Client: The target is a PepSY domain-containing protein: MATQKEVLENLVNQDEVLYWAHKNGVNLEAFSGGFYVDHEWQVNIDTEGKIVSVERRLDEPREL

The starting antibody Fv is: VH: DVHLQESGPGLVKPSQSLSLTCYVTGYSDTDLYYETWIRQFPGNKLEWMGYIITSSIIEYNPSLKNRISITRDTSKNQFFLKLNSVTAEDTASYYCAARPVDPEVYMAYWGQGTTLTVSS VL: QIVLTQSPAIMSASPGEKVTLTCSASSTVSSYPIYWYQQKPGSSPKLWIYSTSNLASGVPARFSGSGSGTSYSLTISSLEAEDGASYFCHQSYSGRWTFGGGTKLEIK

A model of the two together, with the target as the first chain:
Amino acid sequence: MATQKEVLENLVNQDEVLYWAHKNGVNLEAFSGGFYVDHEWQVNIDTEGKIVSVERRLDEPREL
Amino acid sequence: DVHLQESGPGLVKPSQSLSLTCYVTGYSDTDLYYETWIRQFPGNKLEWMGYIITSSIIEYNPSLKNRISITRDTSKNQFFLKLNSVTAEDTASYYCAARPVDPEVYMAYWGQGTTLTVSS
Amino acid sequence: QIVLTQSPAIMSASPGEKVTLTCSASSTVSSYPIYWYQQKPGSSPKLWIYSTSNLASGVPARFSGSGSGTSYSLTISSLEAEDGASYFCHQSYSGRWTFGGGTKLEIK
């Protein structure tokens, strides 16, 4: 059973992320450099739409 | 079997906003689409303007980022272009297009285009 | 961002000639395939060649596409009068569309 990170790391481009999230009901939030997945993973995408890295989302100050 | 058609005013004065509507029929209930605006200038150059997927996933051409807004109305299968602060250089034929997100499908559906003139 | 360059902007040829249209990409970092559109006056662009070398439905067999890296081409083996049109190369992954400036092919 692949982890969500492992699934994301095997995707190639933005189309695959969008398609996978749509089919699996996974939350996506867009930012200028890619997507946050389930508020946990940051998928970084280059200007051609290719995935360049998958990282644990860097913490930002959170409002309570 | 997706069909798109653009609608808009045809003429806009400088410094105003242009607004266009894309009417869509024939979407698959199970698919997701890039709903896209492209324009073609006199002299035939094509420019991708941006897309919307759902109401919250939007990307714009950086050259237009401060002037462009793309929105959609899910209940009516319509999506919209607004371009602010237009000049004569925005005179072009404007197309809407839809492309399934599915990475195994390469079918882009285009509208017929509508000419939009910016003139005093 | 990838820049697609098509030269010349206007090309003339006679029926029966072999014609090759070129498209140069600014970078080889993109692995995305190149697509070609045909556009006649008064009409929207039509997909003509997808994924570098595959003909779209209804495209005559005299058309072919090839290329790799930064150099791509569309070839018409024996030009016919109906082939007069503008041809655009295009890169489209993940909804980010980049177009070449186009080559207008005029039939003598």

How does it sit?

Consultant: The structures and binding effects here are plausible computed estimates, not measurements. HC and LC mark the antibody's heavy and light chains, each numbered sequentially; unmarked residues are the target's.

The antibody centers on a target helix. HC Tyr34 hydrogen-bonds to Gln14 and Asp15, and HC Arg99 forms a salt bridge with Asp15. HC Tyr51, LC Ser94 and LC Arg96 also bond to Gln14. Heavy-chain loops cover Leu18, Tyr19, His22 and the strand residues Ala30 and Phe35, while the light chain meets the loop around Glu48.

Client: What about HC Tyr34 to Leu, HC Arg99 to Lys, LC Tyr93 to Ile and LC Arg96 to Gly?

Consultant: This candidate is predicted to impair binding severely, with no reliable placement. Disturbing three partners of Gln14 and Asp15 probably dismantles the polar center.

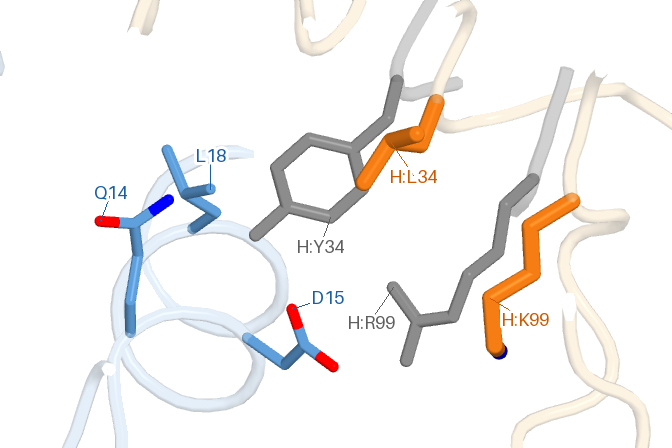
HC Tyr34 to Leu and HC Arg99 to Lys, overlaid on the parent pose near Gln14, Asp15 and Leu18, with old side chains gray, new ones orange and target residues blue. Here and below, any dashes link polar atoms that lie close in one sampled model; the description keeps to bonds found in a majority of the models.

Client: HC Leu32 to Tyr?

Consultant: It is computed to be strongly unfavorable. Leucine rests against His22; the larger ring may not fit, though no dependable pose confirms that.

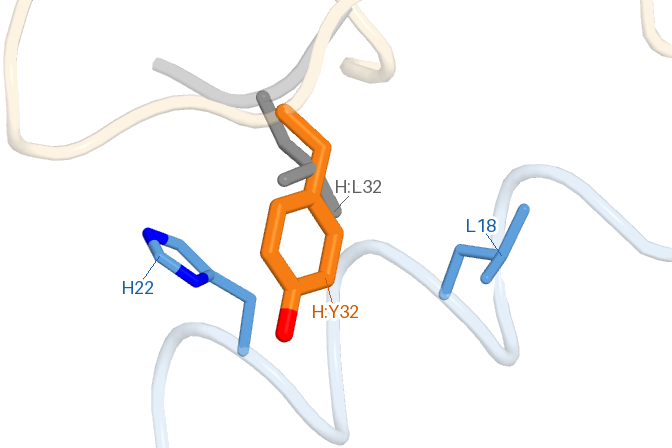
HC Leu32 to Tyr, near Leu18 and His22.

Client: HC Tyr34 to Asn with LC Arg96 to His?

Consultant: The pair is predicted to impair binding greatly, leaving the pose uncertain. Both original residues bond to Gln14, which shorter replacements may not reach.

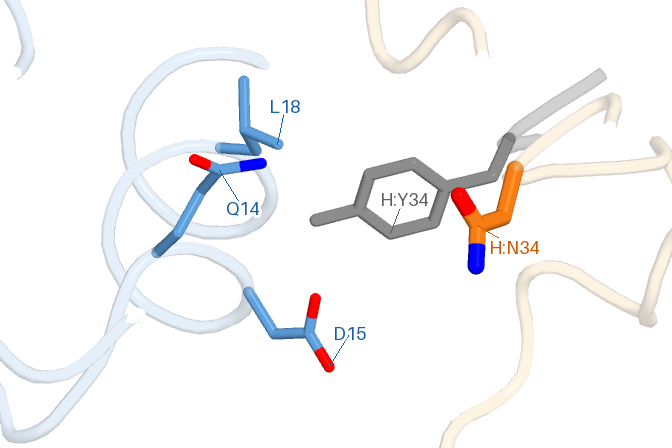
HC Tyr34 to Asn, overlaid near Gln14, Asp15 and Leu18.

Client: HC Thr30 to Val, LC Tyr32 to Lys, LC Gln91 to Gly and LC Gly95 to Arg?

Consultant: These are computed to be unfavorable, without a trustworthy pose. Possible causes include losing the ring against Asn13, Glu48 and Lys50, or crowding arginine into glycine's space near Asp15.

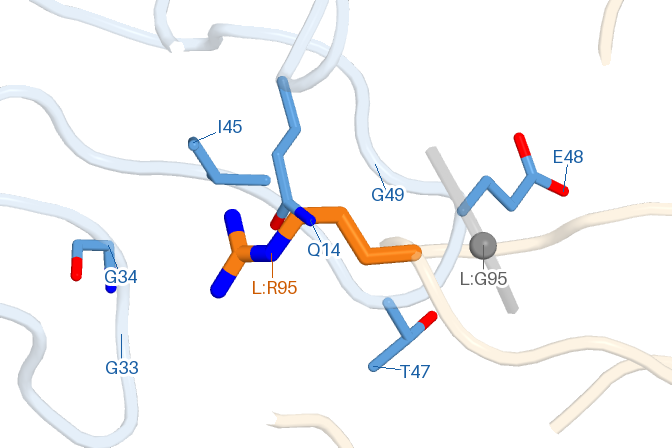
LC Gly95 to Arg, overlaid near Gln14, Thr47 and Glu48.

Client: LC Ser30 to Lys?

Consultant: Predicted binding is essentially unchanged, so the edit is not kept. Serine's hydrogen bond to Glu48 disappears, and lysine finds no lasting contact despite its complementary charge.

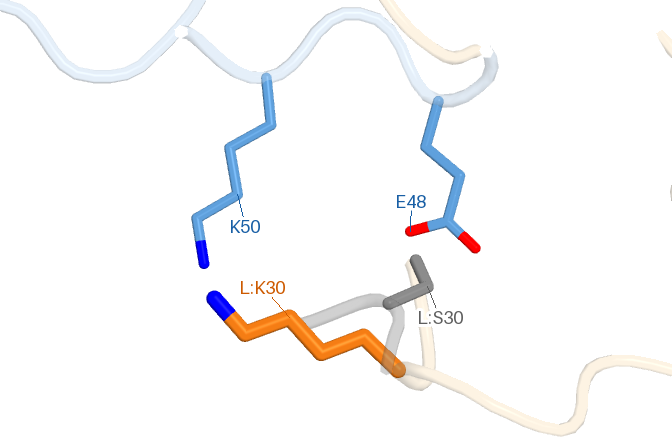
LC Ser30 to Lys, near Glu48 and Lys50.

Client: HC Tyr34 to Asn alone?

Consultant: It is predicted to impair binding sharply, and no clear pose emerges. Asparagine presumably cannot match tyrosine in bonding to Gln14 and Asp15 while lying against Leu18.

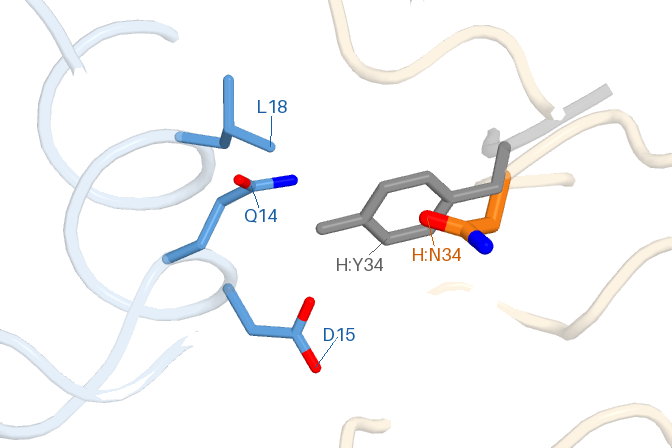
HC Tyr34 to Asn, overlaid near Gln14, Asp15 and Leu18.

Client: HC Thr30 to Asp?

Consultant: This is computed to be favorable and enters the parent sequence. The backbone hydrogen bonds to His22 and Lys23 persist, and LC Arg96 gains one to Thr47's backbone. A negative charge plausibly suits nearby Lys23.

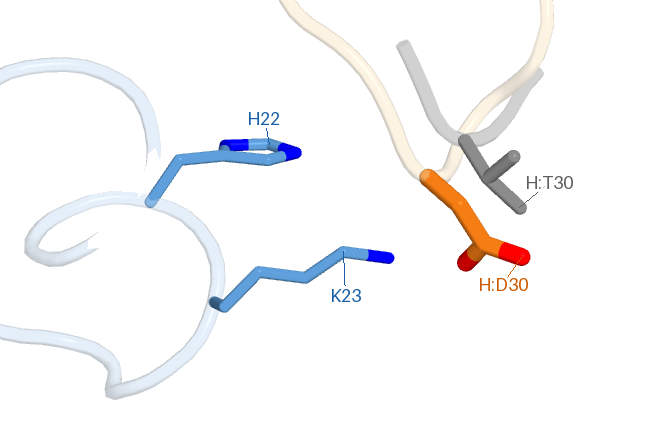
HC Thr30 to Asp, near His22 and Lys23.

Client: HC Val101 to Arg, HC Pro103 to Ser, LC Val29 to Ile and LC Tyr32 to Ala?

Consultant: Together they are computed to be highly unfavorable, with no settled pose. They probably sacrifice heavy-chain packing against Leu18 and Tyr19, plus the tyrosine's contact with Lys50.

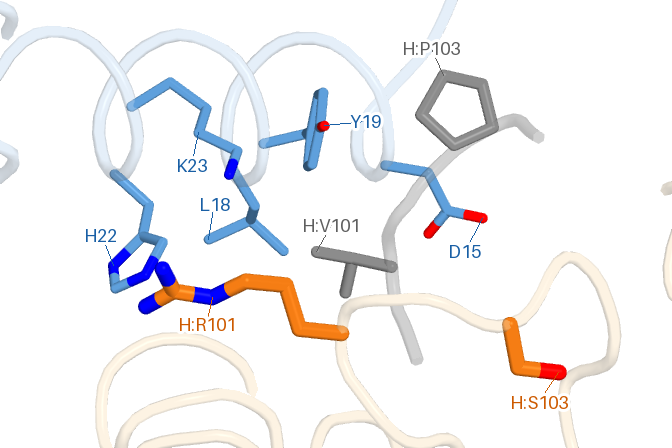
HC Val101 to Arg and HC Pro103 to Ser, overlaid near Leu18 and Tyr19.

Client: HC Tyr34 to Asn, HC Tyr51 to Phe, HC Asp102 to Tyr and LC Arg96 to Glu?

Consultant: This set is predicted to impair binding severely and cannot be placed reliably. HC Asn34 could explain that alone, and phenylalanine also lacks the hydroxyl for bonding to Gln14.

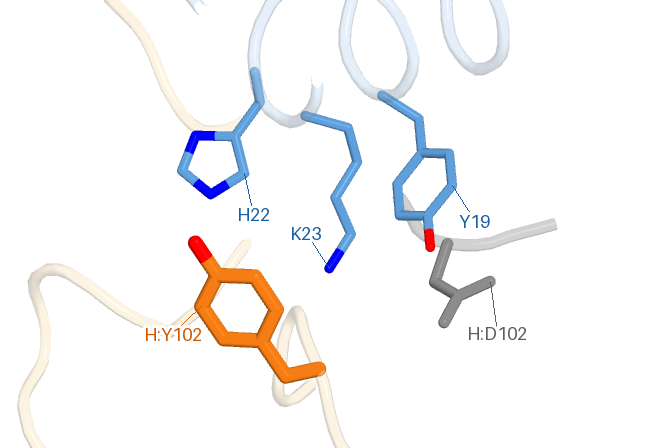
HC Asp102 to Tyr, overlaid near Tyr19, His22 and Lys23.

Client: HC Ser56 to Asp, HC Ile57 to Leu, HC Asp102 to Ser and LC Val29 to Ile?

Consultant: The combination is computed to be very unfavorable, its pose unresolved. Aspartate may be poorly suited beside nonpolar Ala30 and Phe35, but no single edit can be blamed.

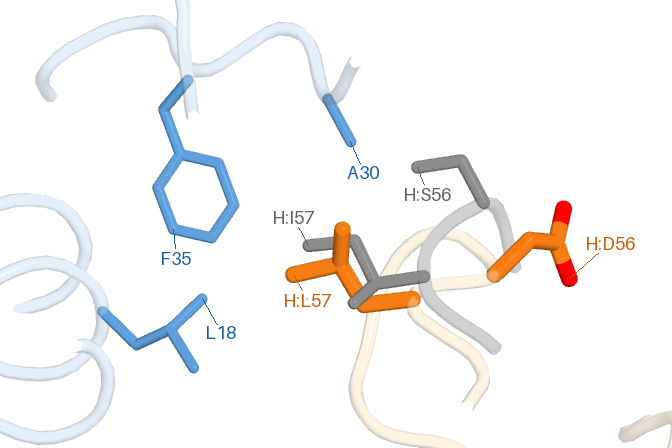
HC Ile57 to Leu and HC Ser56 to Asp, overlaid near Leu18, Ala30 and Phe35.

Client: HC Asp102 to Tyr alone?

Consultant: It is computed to be neutral, so aspartate stays. Either side chain lies against Tyr19, and a new hydrogen bond from LC Tyr93 to Asn13 brings no evident benefit.

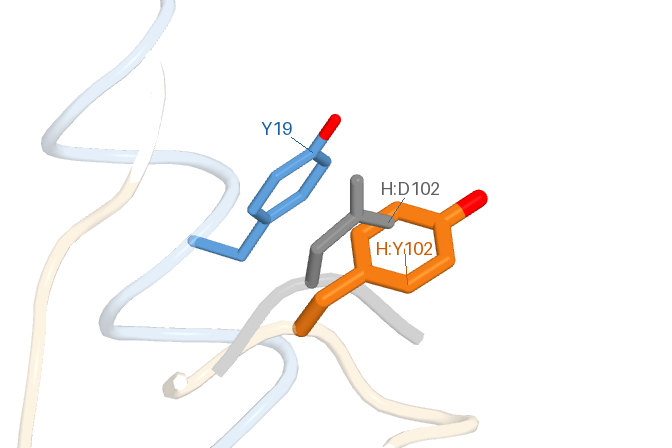
HC Asp102 to Tyr, beside Tyr19.

Client: HC Ser56 to Leu with LC Tyr93 to Ile?

Consultant: The pair is predicted to improve binding, and both carry forward. Where serine only grazes Ala30, leucine contacts Leu28, Glu29, Ala30 and Phe35. LC Ile93 keeps tyrosine's contact with Glu48. Elsewhere, HC Asp30 loses its backbone bonds, while HC Asp29 bonds to His22 and HC Asp102 to Tyr19. Covering the largely nonpolar strand patch may explain the gain, though neither edit is isolated.

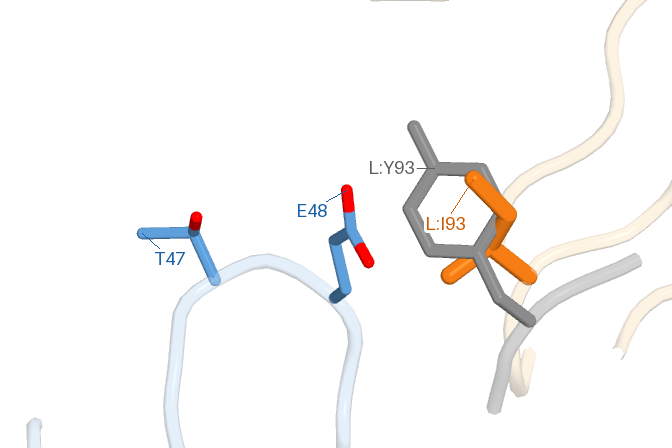
LC Tyr93 to Ile, near Thr47 and Glu48.

Client: HC Val101 to Asn?

Consultant: That is predicted to impair binding greatly, leaving no credible pose. Valine sits against Tyr19, where a polar amide probably pays a penalty for leaving water.

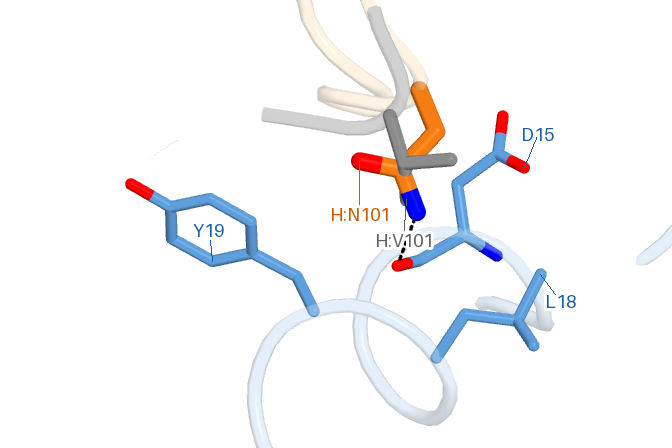
HC Val101 to Asn, near Asp15, Leu18 and Tyr19.

Client: HC Asp30 to Asn?

Consultant: It is computed to be unfavorable. In the current parent sequence, aspartate forms a salt bridge with Lys23. Neutral asparagine trades this for a backbone bond to His22, suggesting that the charge matters.

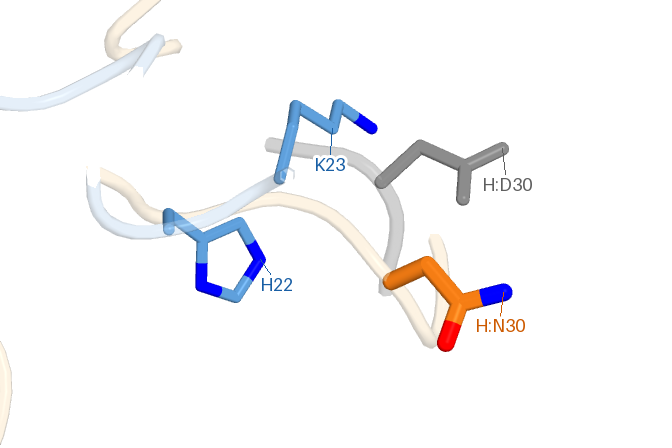
HC Asp30 to Asn, near His22 and Lys23.

Client: HC Leu56 to Ser with HC Ala108 to Asp?

Consultant: These are predicted to impair binding heavily. Serine gives up the strand packing, and HC Arg99 loses its bridge to Asp15. HC Asp108 has no stable target contact but might divert that arginine; the two effects cannot be separated.

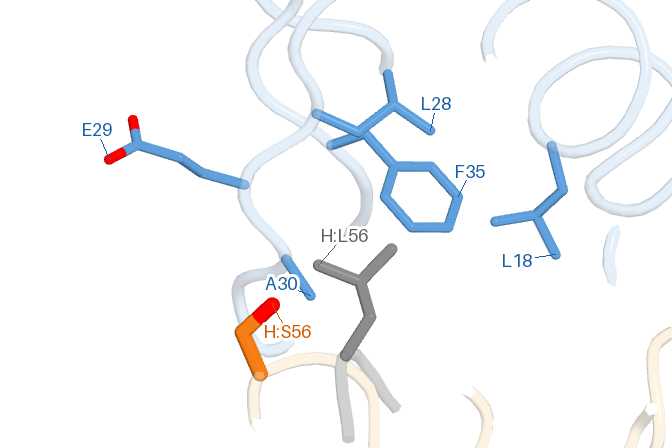
HC Leu56 to Ser, near Leu28, Glu29, Ala30 and Phe35.

Client: LC Ser92 to Asp?

Consultant: The edit is computed to be favorable and is kept. Neither residue consistently touches the target. LC Ser94 gains a hydrogen bond to Glu48's backbone, so the effect may be indirect.

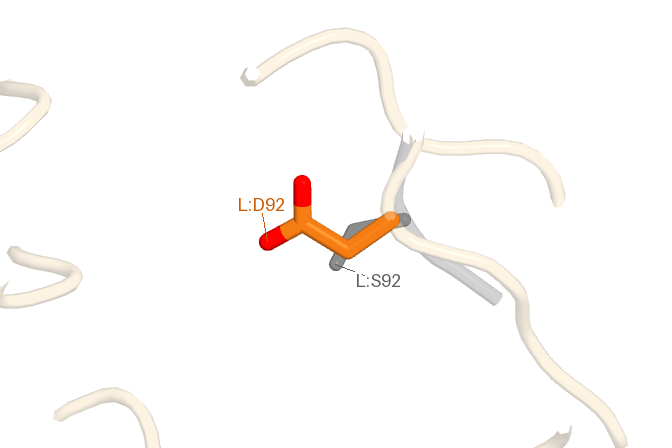
LC Ser92 to Asp, with no target residue close enough to draw.

Client: HC Ser55 to Glu, HC Ile57 to Leu, HC Pro100 to Leu and HC Val101 to Ile?

Consultant: This candidate is predicted to improve binding and becomes the parent sequence. HC Ile101 reaches Asp15 and Leu18 as well as Tyr19, and HC Leu57 touches Ala30 as well as Phe35. HC Asp30 regains its backbone bonds, although HC Asp102 loses its bond to Tyr19. Fuller hydrophobic packing is a plausible cause, but HC Glu55 and HC Leu100 could contribute without lasting contacts.

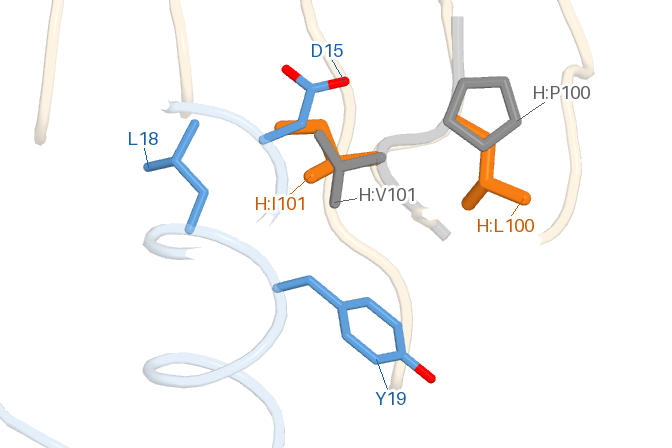
HC Val101 to Ile and HC Pro100 to Leu, near Asp15, Leu18 and Tyr19.

Client: Which design is best overall?

Consultant: That one, with a confidently modelled interface and far better predicted binding than the start. It carries HC Asp30, Glu55, Leu56, Leu57, Leu100 and Ile101, plus LC Asp92 and Ile93: VH: DVHLQESGPGLVKPSQSLSLTCYVTGYSDDDLYYETWIRQFPGNKLEWMGYIITELLIEYNPSLKNRISITRDTSKNQFFLKLNSVTAEDTASYYCAARLIDPEVYMAYWGQGTTLTVSS VL: QIVLTQSPAIMSASPGEKVTLTCSASSTVSSYPIYWYQQKPGSSPKLWIYSTSNLASGVPARFSGSGSGTSYSLTISSLEAEDGASYFCHQDISGRWTFGGGTKLEIK

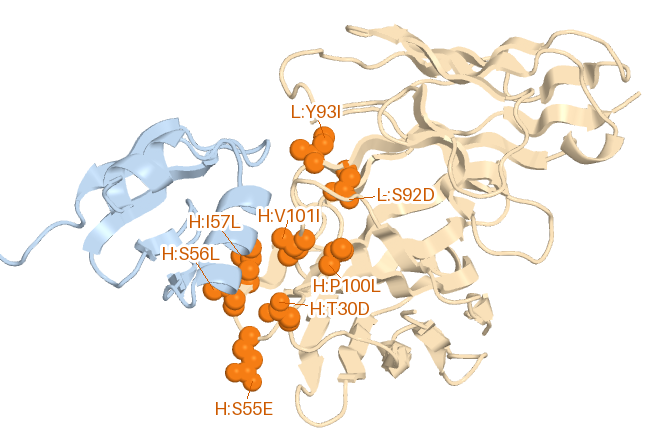
The final complex, target pale blue and binder pale orange, with side chains changed from the start as orange spheres.

Client: What does this target want from a binder?

Consultant: The predictions favor a preserved polar center around Gln14 and Asp15: above all HC Tyr34, supported by hydrogen bonds from HC Tyr51 and LC Ser94 and the positive charge of HC Arg99. Around it they favor aliphatic side chains, at HC 101 against Leu18 and Tyr19, and at HC 56 and 57 over the Ala30 and Phe35 patch. They also prefer aspartate at HC 30, facing Lys23, and at LC 92, for less clear reasons. They argue against shortening HC Tyr34, putting a bulky ring at HC 32, neutralizing HC Asp30, or placing polar side chains at HC 101 and probably HC 56.